Engineering a nanobody against a Helicobacter RelE/ParE family toxin

The target is a RelE/ParE family toxin from a Helicobacter type II toxin-antitoxin system.

Target sequence: MQLEIQAPAFKEIQKDFDRKTQEQIIEKLAYFAQNYESIIQTKNVEKLQNSDVYKYRLSLDIRAIFITYYEYENGIIVILSVTSRQNAYKSTKMQKYENLANDFLKSHKTPKKEIK

Starting nanobody, numbered sequentially along the chain: QVQLVESGGGLVQAGGSLRLSCAASGRGFSLYSVGWFRQAPGKEREIVGAILAFRTRAYYADSVRGRVTISRDYAQNTVYLQMNSLKPEDTAVYYCAAVEVTTGTVLVYPSDYDYWGQGTQVTVSS

Every structure and binding outcome described here comes from computational prediction rather than measurement.

1. The first mutant changes phenylalanine 54 to histidine in CDR2 of the starting nanobody, which has no reliable placement on the target. The result is a large predicted gain, and this mutant becomes the parent. His54 rests against target Phe10 and forms a backbone-to-backbone hydrogen bond with the target strand at Ile5. A smaller, more polar ring may let the loop settle along that strand.

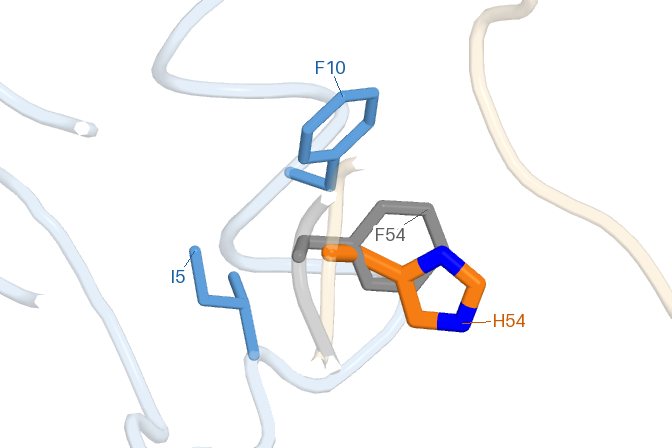
Phenylalanine 54 to histidine near target Ile5 and Phe10, with the old side chain gray, the new one orange and target residues blue. These views use one predicted model apiece and draw its polar contacts as dashes; the text follows the consensus of the predictions, so the two can differ.

2. Three CDR1 replacements follow: glycine 28 to tyrosine, serine 30 to tyrosine and leucine 31 to serine. In the parent, the Gly28 backbone hydrogen-bonds to target Glu23, Ser30 hydrogen-bonds to target Glu27, and Leu31 lies against target Arg19, Gln22 and Glu23. A large predicted loss follows, with no dependable binding mode. Added bulk against this helix, lost leucine packing or both could be responsible.

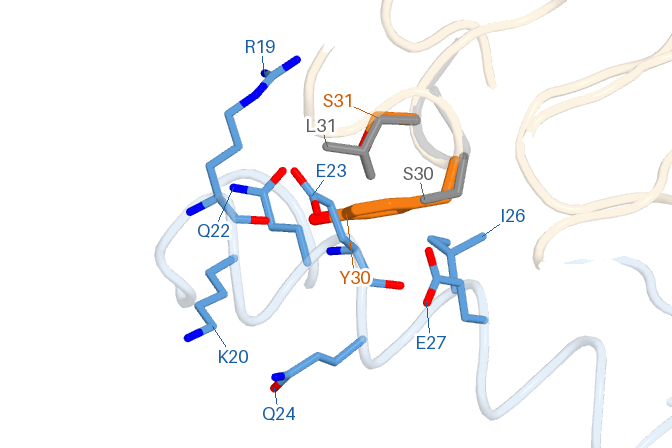
Serine 30 to tyrosine and leucine 31 to serine, overlaid on the parent's pose near target Arg19, Glu23 and Glu27.

3. This mutant changes alanine 53 to tyrosine in CDR2, where the alanine touches target Phe10. The predicted loss is large. Tyr53 reaches target Phe10 and Ile26, but framework Tyr74 leaves target Glu27. The ring probably needs more room than the site offers, disturbing the fit elsewhere.

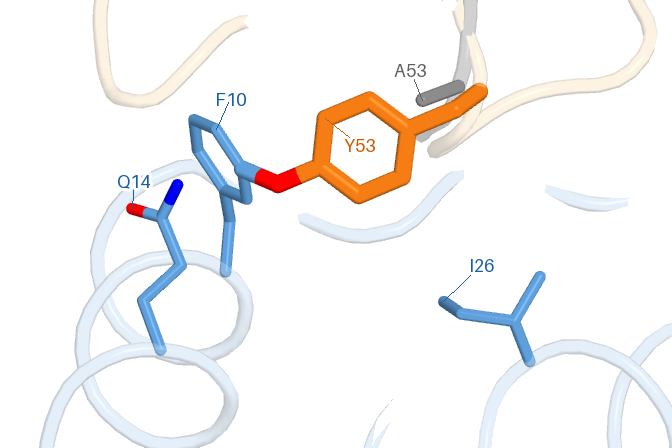
Alanine 53 to tyrosine near target Phe10, Gln14 and Ile26.

4. Threonine 56 to tyrosine in CDR2 accompanies valine 101 to asparagine in CDR3. Thr56 pairs backbones with target Leu3 and also hydrogen-bonds to that backbone and to target Gln2; the Val101 backbone bonds to target Gln14. Together they bring a large predicted loss. Asn101 still bonds to Gln14, while Tyr56 contacts target Gln2, Glu4, Glu71 and Ile76 but lacks the Leu3 bonds. Broken strand pairing is a plausible cause, though neither replacement is tested alone.

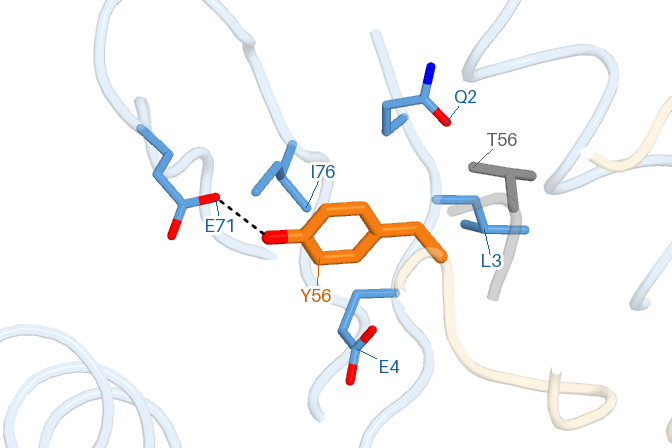
Threonine 56 to tyrosine near target Gln2, Leu3, Glu4 and Glu71.

5. Histidine 54 to tyrosine and threonine 56 to tyrosine alter the residues paired with target Ile5 and Leu3. The outcome is a predicted loss. The nanobody shifts: Tyr54 keeps the Ile5 bond and packs more widely, but Tyr56 bonds to target Glu4 instead of Leu3, and Ser30 releases target Glu27. Extra packing apparently cannot repay the lost hydrogen bonds.

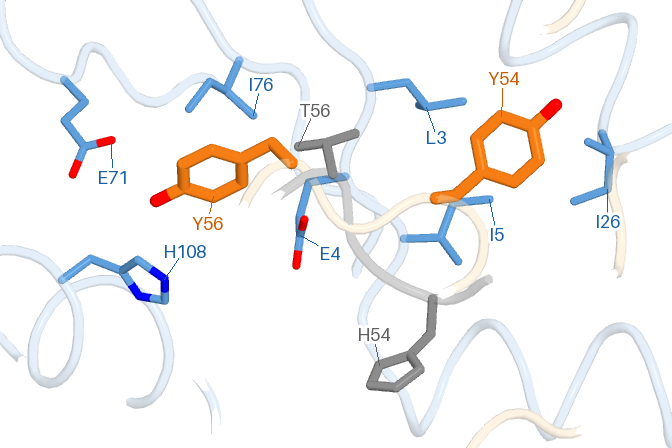
Histidine 54 and threonine 56 to tyrosine near target Leu3, Glu4 and Ile5, with the parent overlaid on the mutant's pose.

6. Next come tyrosine 32 to leucine in CDR1 and arginine 57 to valine in CDR2. Tyr32 grazes target Arg19, while Arg57 has a salt bridge to target Glu71 and a backbone hydrogen bond to target Gln2. Predicted binding is essentially unchanged, and the parent stays. Leu32 makes no lasting contact, and Val57 leans on Gln2. The salt bridge seems dispensable, although added packing by the nanobody's Ser30 may compensate.

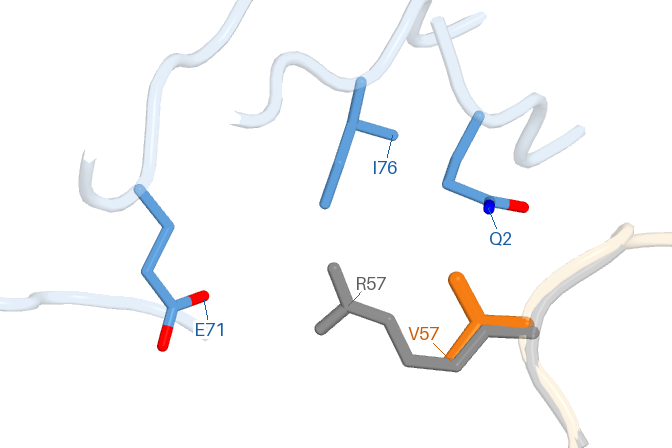
Arginine 57 to valine near target Gln2, Glu71 and Ile76.

7. Leucine 31 to lysine is combined with tyrosine 32 to leucine. Leu31 sits on the target helix at Arg19, Gln22 and Glu23, whereas Tyr32 only brushes Arg19. This mutant suffers a large predicted loss and cannot be placed reliably. Since Leu32 is tolerated in mutant 6, suspicion falls on the lysine, which puts a charge at a packing position.

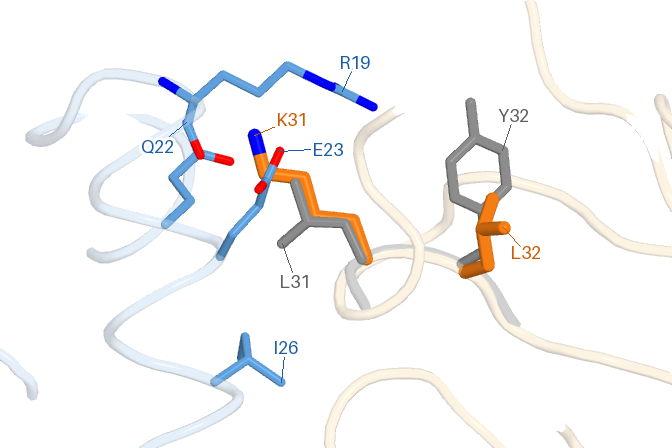
Leucine 31 to lysine and tyrosine 32 to leucine, overlaid on the parent's pose near target Arg19, Gln22 and Glu23.

8. All three loops change, through serine 30 to methionine, threonine 56 to lysine and threonine 103 to glycine. Ser30 bonds to target Glu27, Thr56 bonds to target Gln2 and Leu3, and Thr103 touches target Ala7 and Phe10. There is a large predicted loss, and no clear pose emerges. Removing the small hydrogen-bonding side chains at 30 and 56 may contribute, but the three effects cannot be separated.

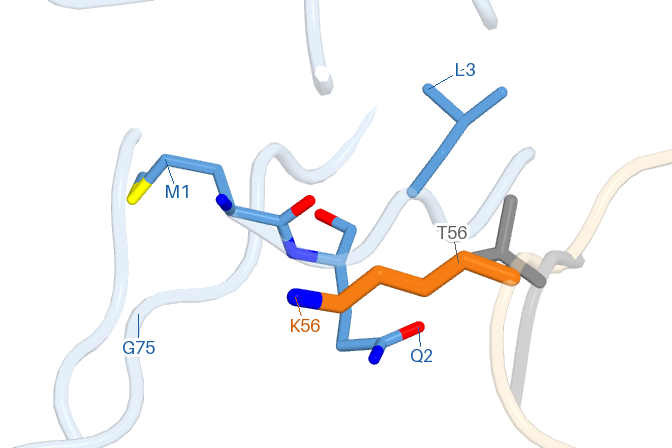
Threonine 56 to lysine, overlaid on the parent's pose near target Met1, Gln2 and Leu3.

9. A single CDR3 replacement, glutamate 100 to tyrosine, changes the salt-bridge partner of target Arg19. It produces a large predicted loss. Tyr100 hydrogen-bonds to target Gln14 and Gln22, but in this parent those neutral bonds apparently do not make up for the charge pair.

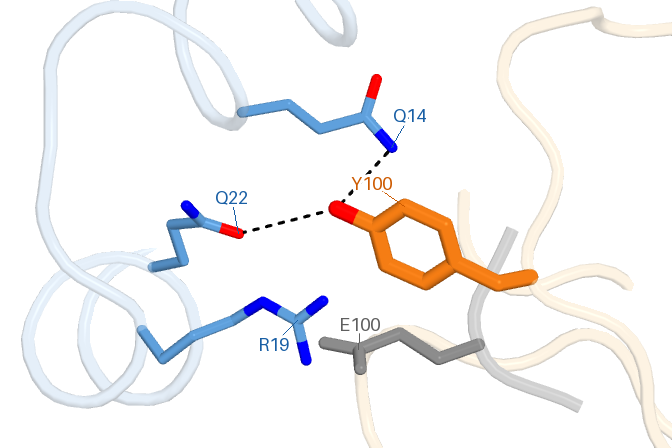
Glutamate 100 to tyrosine near target Gln14, Arg19 and Gln22.

10. Alanine 53 to tyrosine is paired with arginine 57 to threonine. Ala53 touches target Phe10, and Arg57 engages target Gln2 and Glu71. The predicted loss is large, leaving the placement uncertain. Tyr53 is the likelier cause, since it is costly alone and position 57 accepts valine in mutant 6.

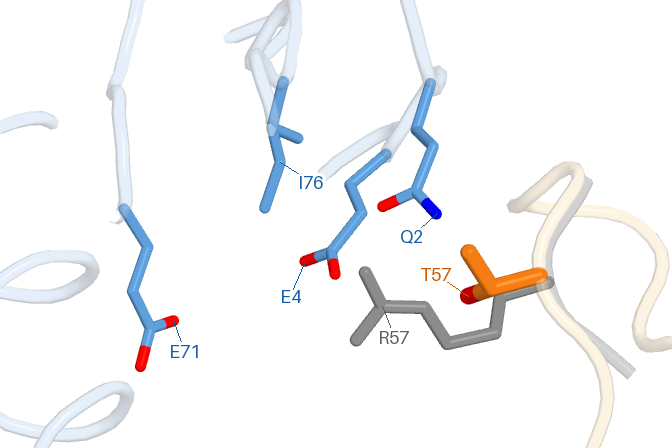
Arginine 57 to threonine near target Gln2, Glu4 and Glu71.

11. This mutant takes histidine 54 to leucine, arginine 55 to asparagine and threonine 56 to tyrosine. The old residues line the target strand at Ile5, Glu4 and Leu3, respectively. A large predicted loss results, without a trustworthy pose. Strand pairing is probably disrupted, as in both earlier Tyr56 mutants, though the other replacements may contribute.

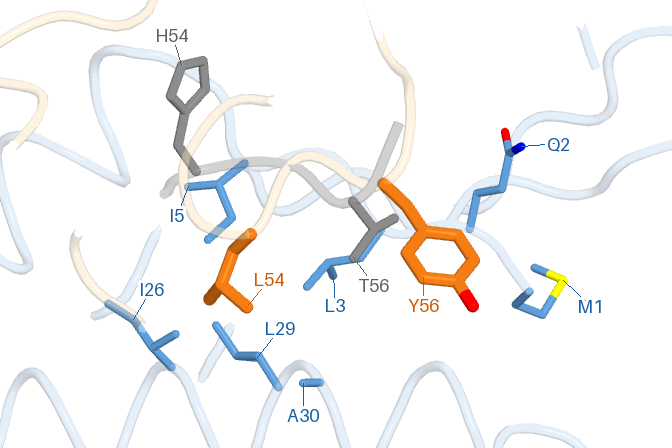
Histidine 54 to leucine and threonine 56 to tyrosine near target Leu3, Ile5 and Ile26.

12. Glycine 28 to histidine in CDR1 comes with threonine 102 to serine in CDR3. The Gly28 backbone bonds to target Glu23, and Thr102 rests on target Gln14. The pair yields a predicted gain and is carried forward as the new parent. His28 lies against target Arg19 and hydrogen-bonds to Glu23, while Ser102 only skims target Phe10 and Gln14. The added helix contact may explain the gain, but neither replacement is isolated.

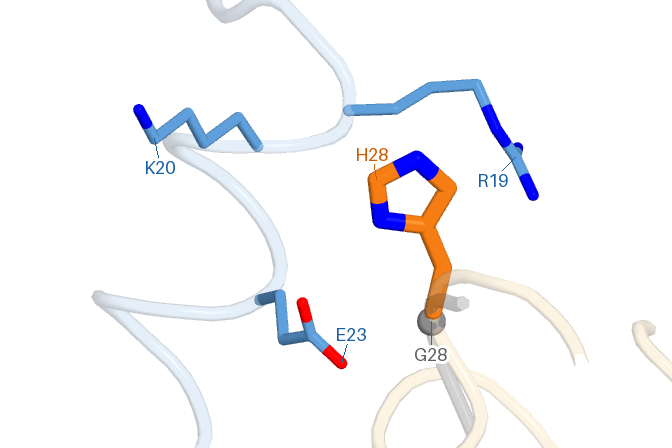
Glycine 28 to histidine near target Arg19, Lys20 and Glu23.

13. The replacements are arginine 57 to phenylalanine, glutamate 100 to tyrosine and valine 101 to proline. In this parent, the Arg57 backbone bonds to target Gln2, Glu100 pairs with target Arg19, and Val101 lightly touches target Phe10 and Gln14. A predicted gain makes this mutant the parent. Phe57 covers target Gln2 and Glu4. Tyr100 bonds to target Gln14 and Gln22 and now also packs against Gln14 and Arg19, while Pro101 meets Phe10 and bonds through its backbone to Gln14. Given the loss with Tyr100 alone, context seems decisive: proline may stiffen the loop and position the ring, or the other new contacts may outweigh its cost.

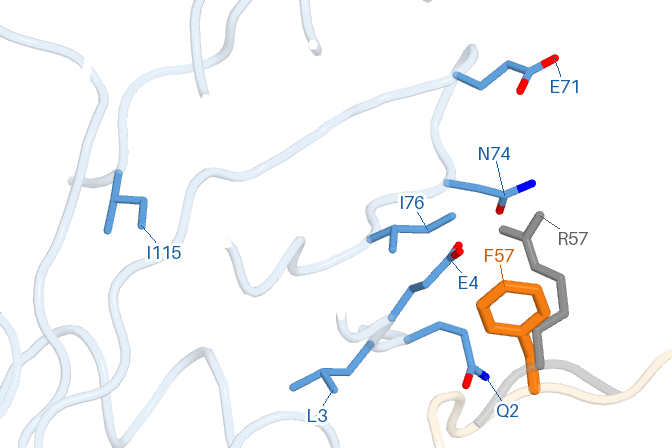
Arginine 57 to phenylalanine near target Gln2, Leu3, Glu4 and Ile76.

14. Threonine 103 to aspartate and valine 106 to threonine both fall in CDR3. Thr103 touches target Phe10, and Val106 has no persistent target contact. The prediction stays about level, so the parent is retained. Asp103 just reaches target Lys11, and Thr106 stays off the target. A new salt bridge from the nanobody's Arg65 to target Glu114 may help offset the lost packing.

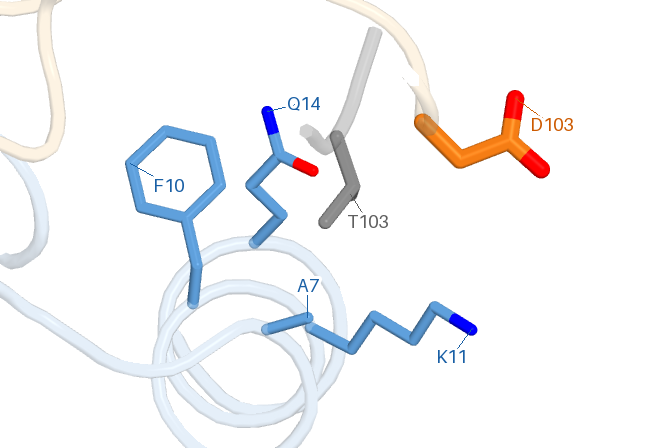
Threonine 103 to aspartate near target Ala7, Phe10 and Lys11.

15. Threonine 103 to aspartate now joins leucine 107 to glycine, also in CDR3. Thr103 rests on target Phe10, while Leu107 has no regular partner on the target. This combination shows a predicted loss. Neither new residue holds a target contact, and the salt bridge from the nanobody's Arg55 to target Glu4 disappears. A carboxylate may be a poor neighbor for the nonpolar ring of Phe10.

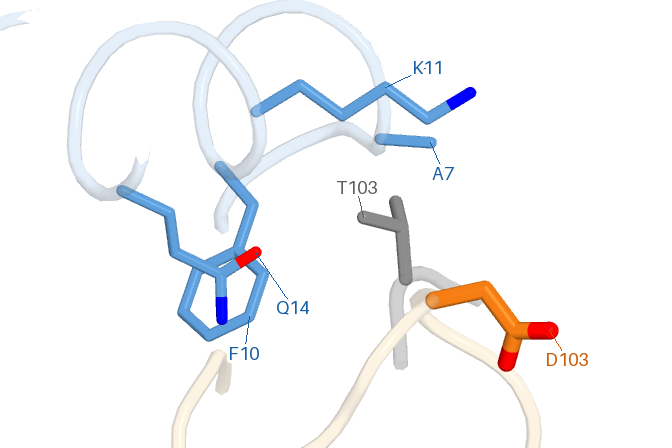
Threonine 103 to aspartate near target Phe10, Lys11 and Gln14.

16. Valine 106 to threonine and leucine 107 to glycine change two residues that lack stable target contacts. The mutant registers a predicted gain and becomes the parent. Neither new residue engages the target, and the small changes elsewhere do not explain the result. Comparison with mutants 14 and 15 suggests that Asp103 is a burden, or that these two replacements help only together.

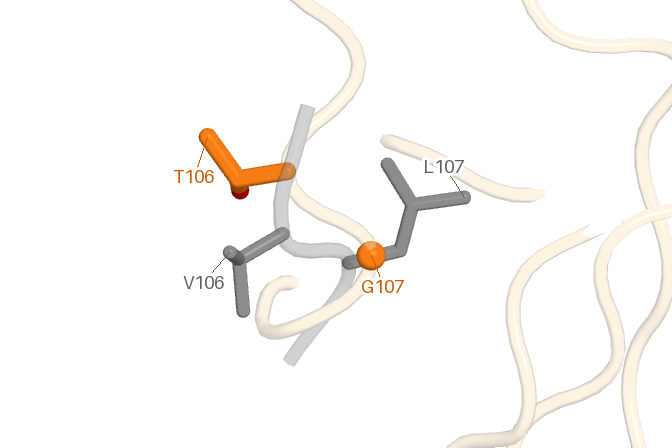
Valine 106 to threonine and leucine 107 to glycine, with no target residue near enough to draw.

17. Leucine 31 to tyrosine, histidine 54 to tryptophan and threonine 56 to isoleucine are made together. Leu31 contacts target Arg19, Gln22, Glu23 and Ile26; His54 engages target Ile5 and Phe10; Thr56 meets target Leu3 and Ala30. The predicted loss is large, with no well-defined complex. Bigger rings may crowd the interface, and isoleucine lacks the hydroxyl that threonine offers the Leu3 backbone.

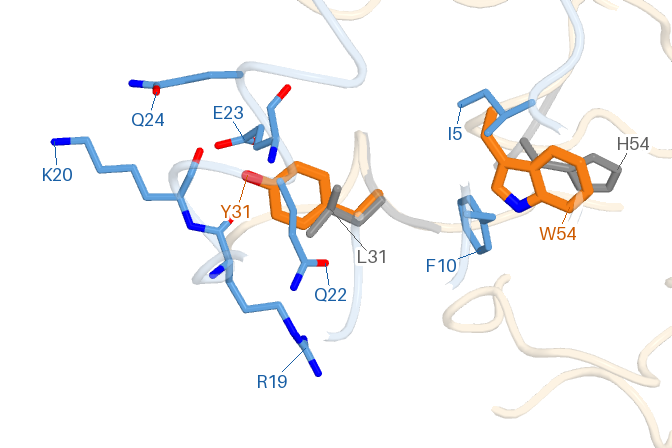
Leucine 31 to tyrosine and histidine 54 to tryptophan, overlaid on the parent's pose near target Ile5, Phe10, Arg19 and Glu23.

18. Leucine 31 to lysine is tested alone, at the position facing target Arg19, Gln22, Glu23 and Ile26. It causes a large predicted loss and leaves no credible pose. Leucine probably fits against Ile26 and the nonpolar stems of the other three, where lysine would bury a positive charge near Arg19.

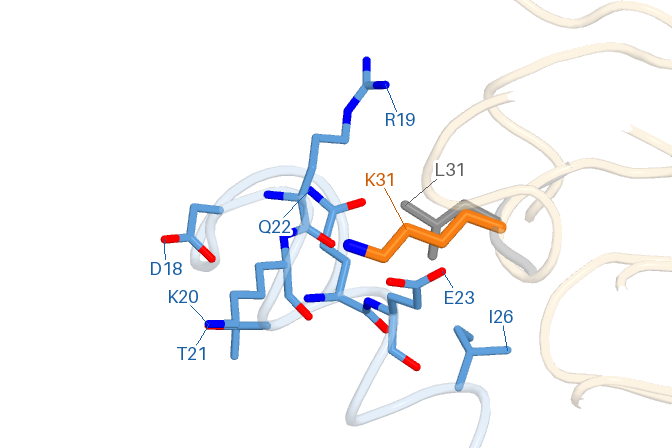
Leucine 31 to lysine, overlaid on the parent's pose near target Arg19, Gln22, Glu23 and Ile26.

The best design is mutant 16, a large predicted gain over the start with a confidently modelled interface. Its replacements are His28, His54, Phe57, Tyr100, Pro101, Ser102, Thr106 and Gly107.

Final sequence: QVQLVESGGGLVQAGGSLRLSCAASGRHFSLYSVGWFRQAPGKEREIVGAILAHRTFAYYADSVRGRVTISRDYAQNTVYLQMNSLKPEDTAVYYCAAVYPSTGTTGVYPSDYDYWGQGTQVTVSS

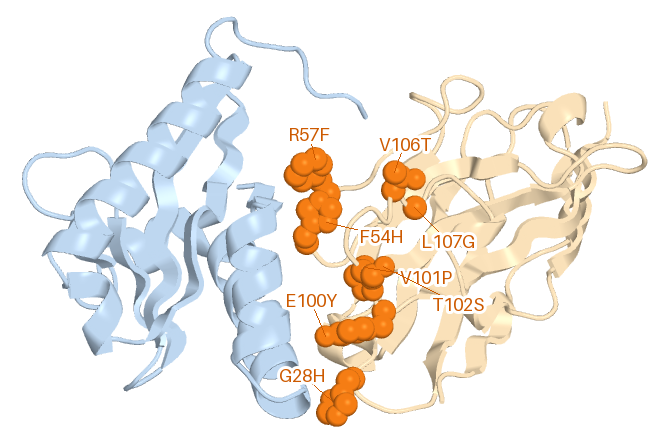
The final complex, with the target pale blue, the nanobody pale orange and side chains that differ from the start as orange spheres.

The predictions favor a binder whose CDR2 pairs with the target strand at Leu3 and Ile5. That calls for histidine at 54, the only replacement to give a predicted gain alone, with small alanine at 53 and hydroxyl-bearing threonine at 56. Arg55 adds a salt bridge to target Glu4, and the more tolerant position 57 accommodates an aromatic ring.

On the target helix from Arg19 to Ala30, the predictions favor nonpolar Leu31 beside the hydrogen-bonding His28 and Ser30, supported by framework Tyr74. In CDR3, Tyr100 and Pro101 cover target Phe10, Gln14 and Arg19, though the tyrosine is favored only in the company of Pro101 and Phe57. The models argue against lysine at 31, tyrosine at 53, combinations that put larger side chains at 30 or 56 and, more tentatively, aspartate at 103.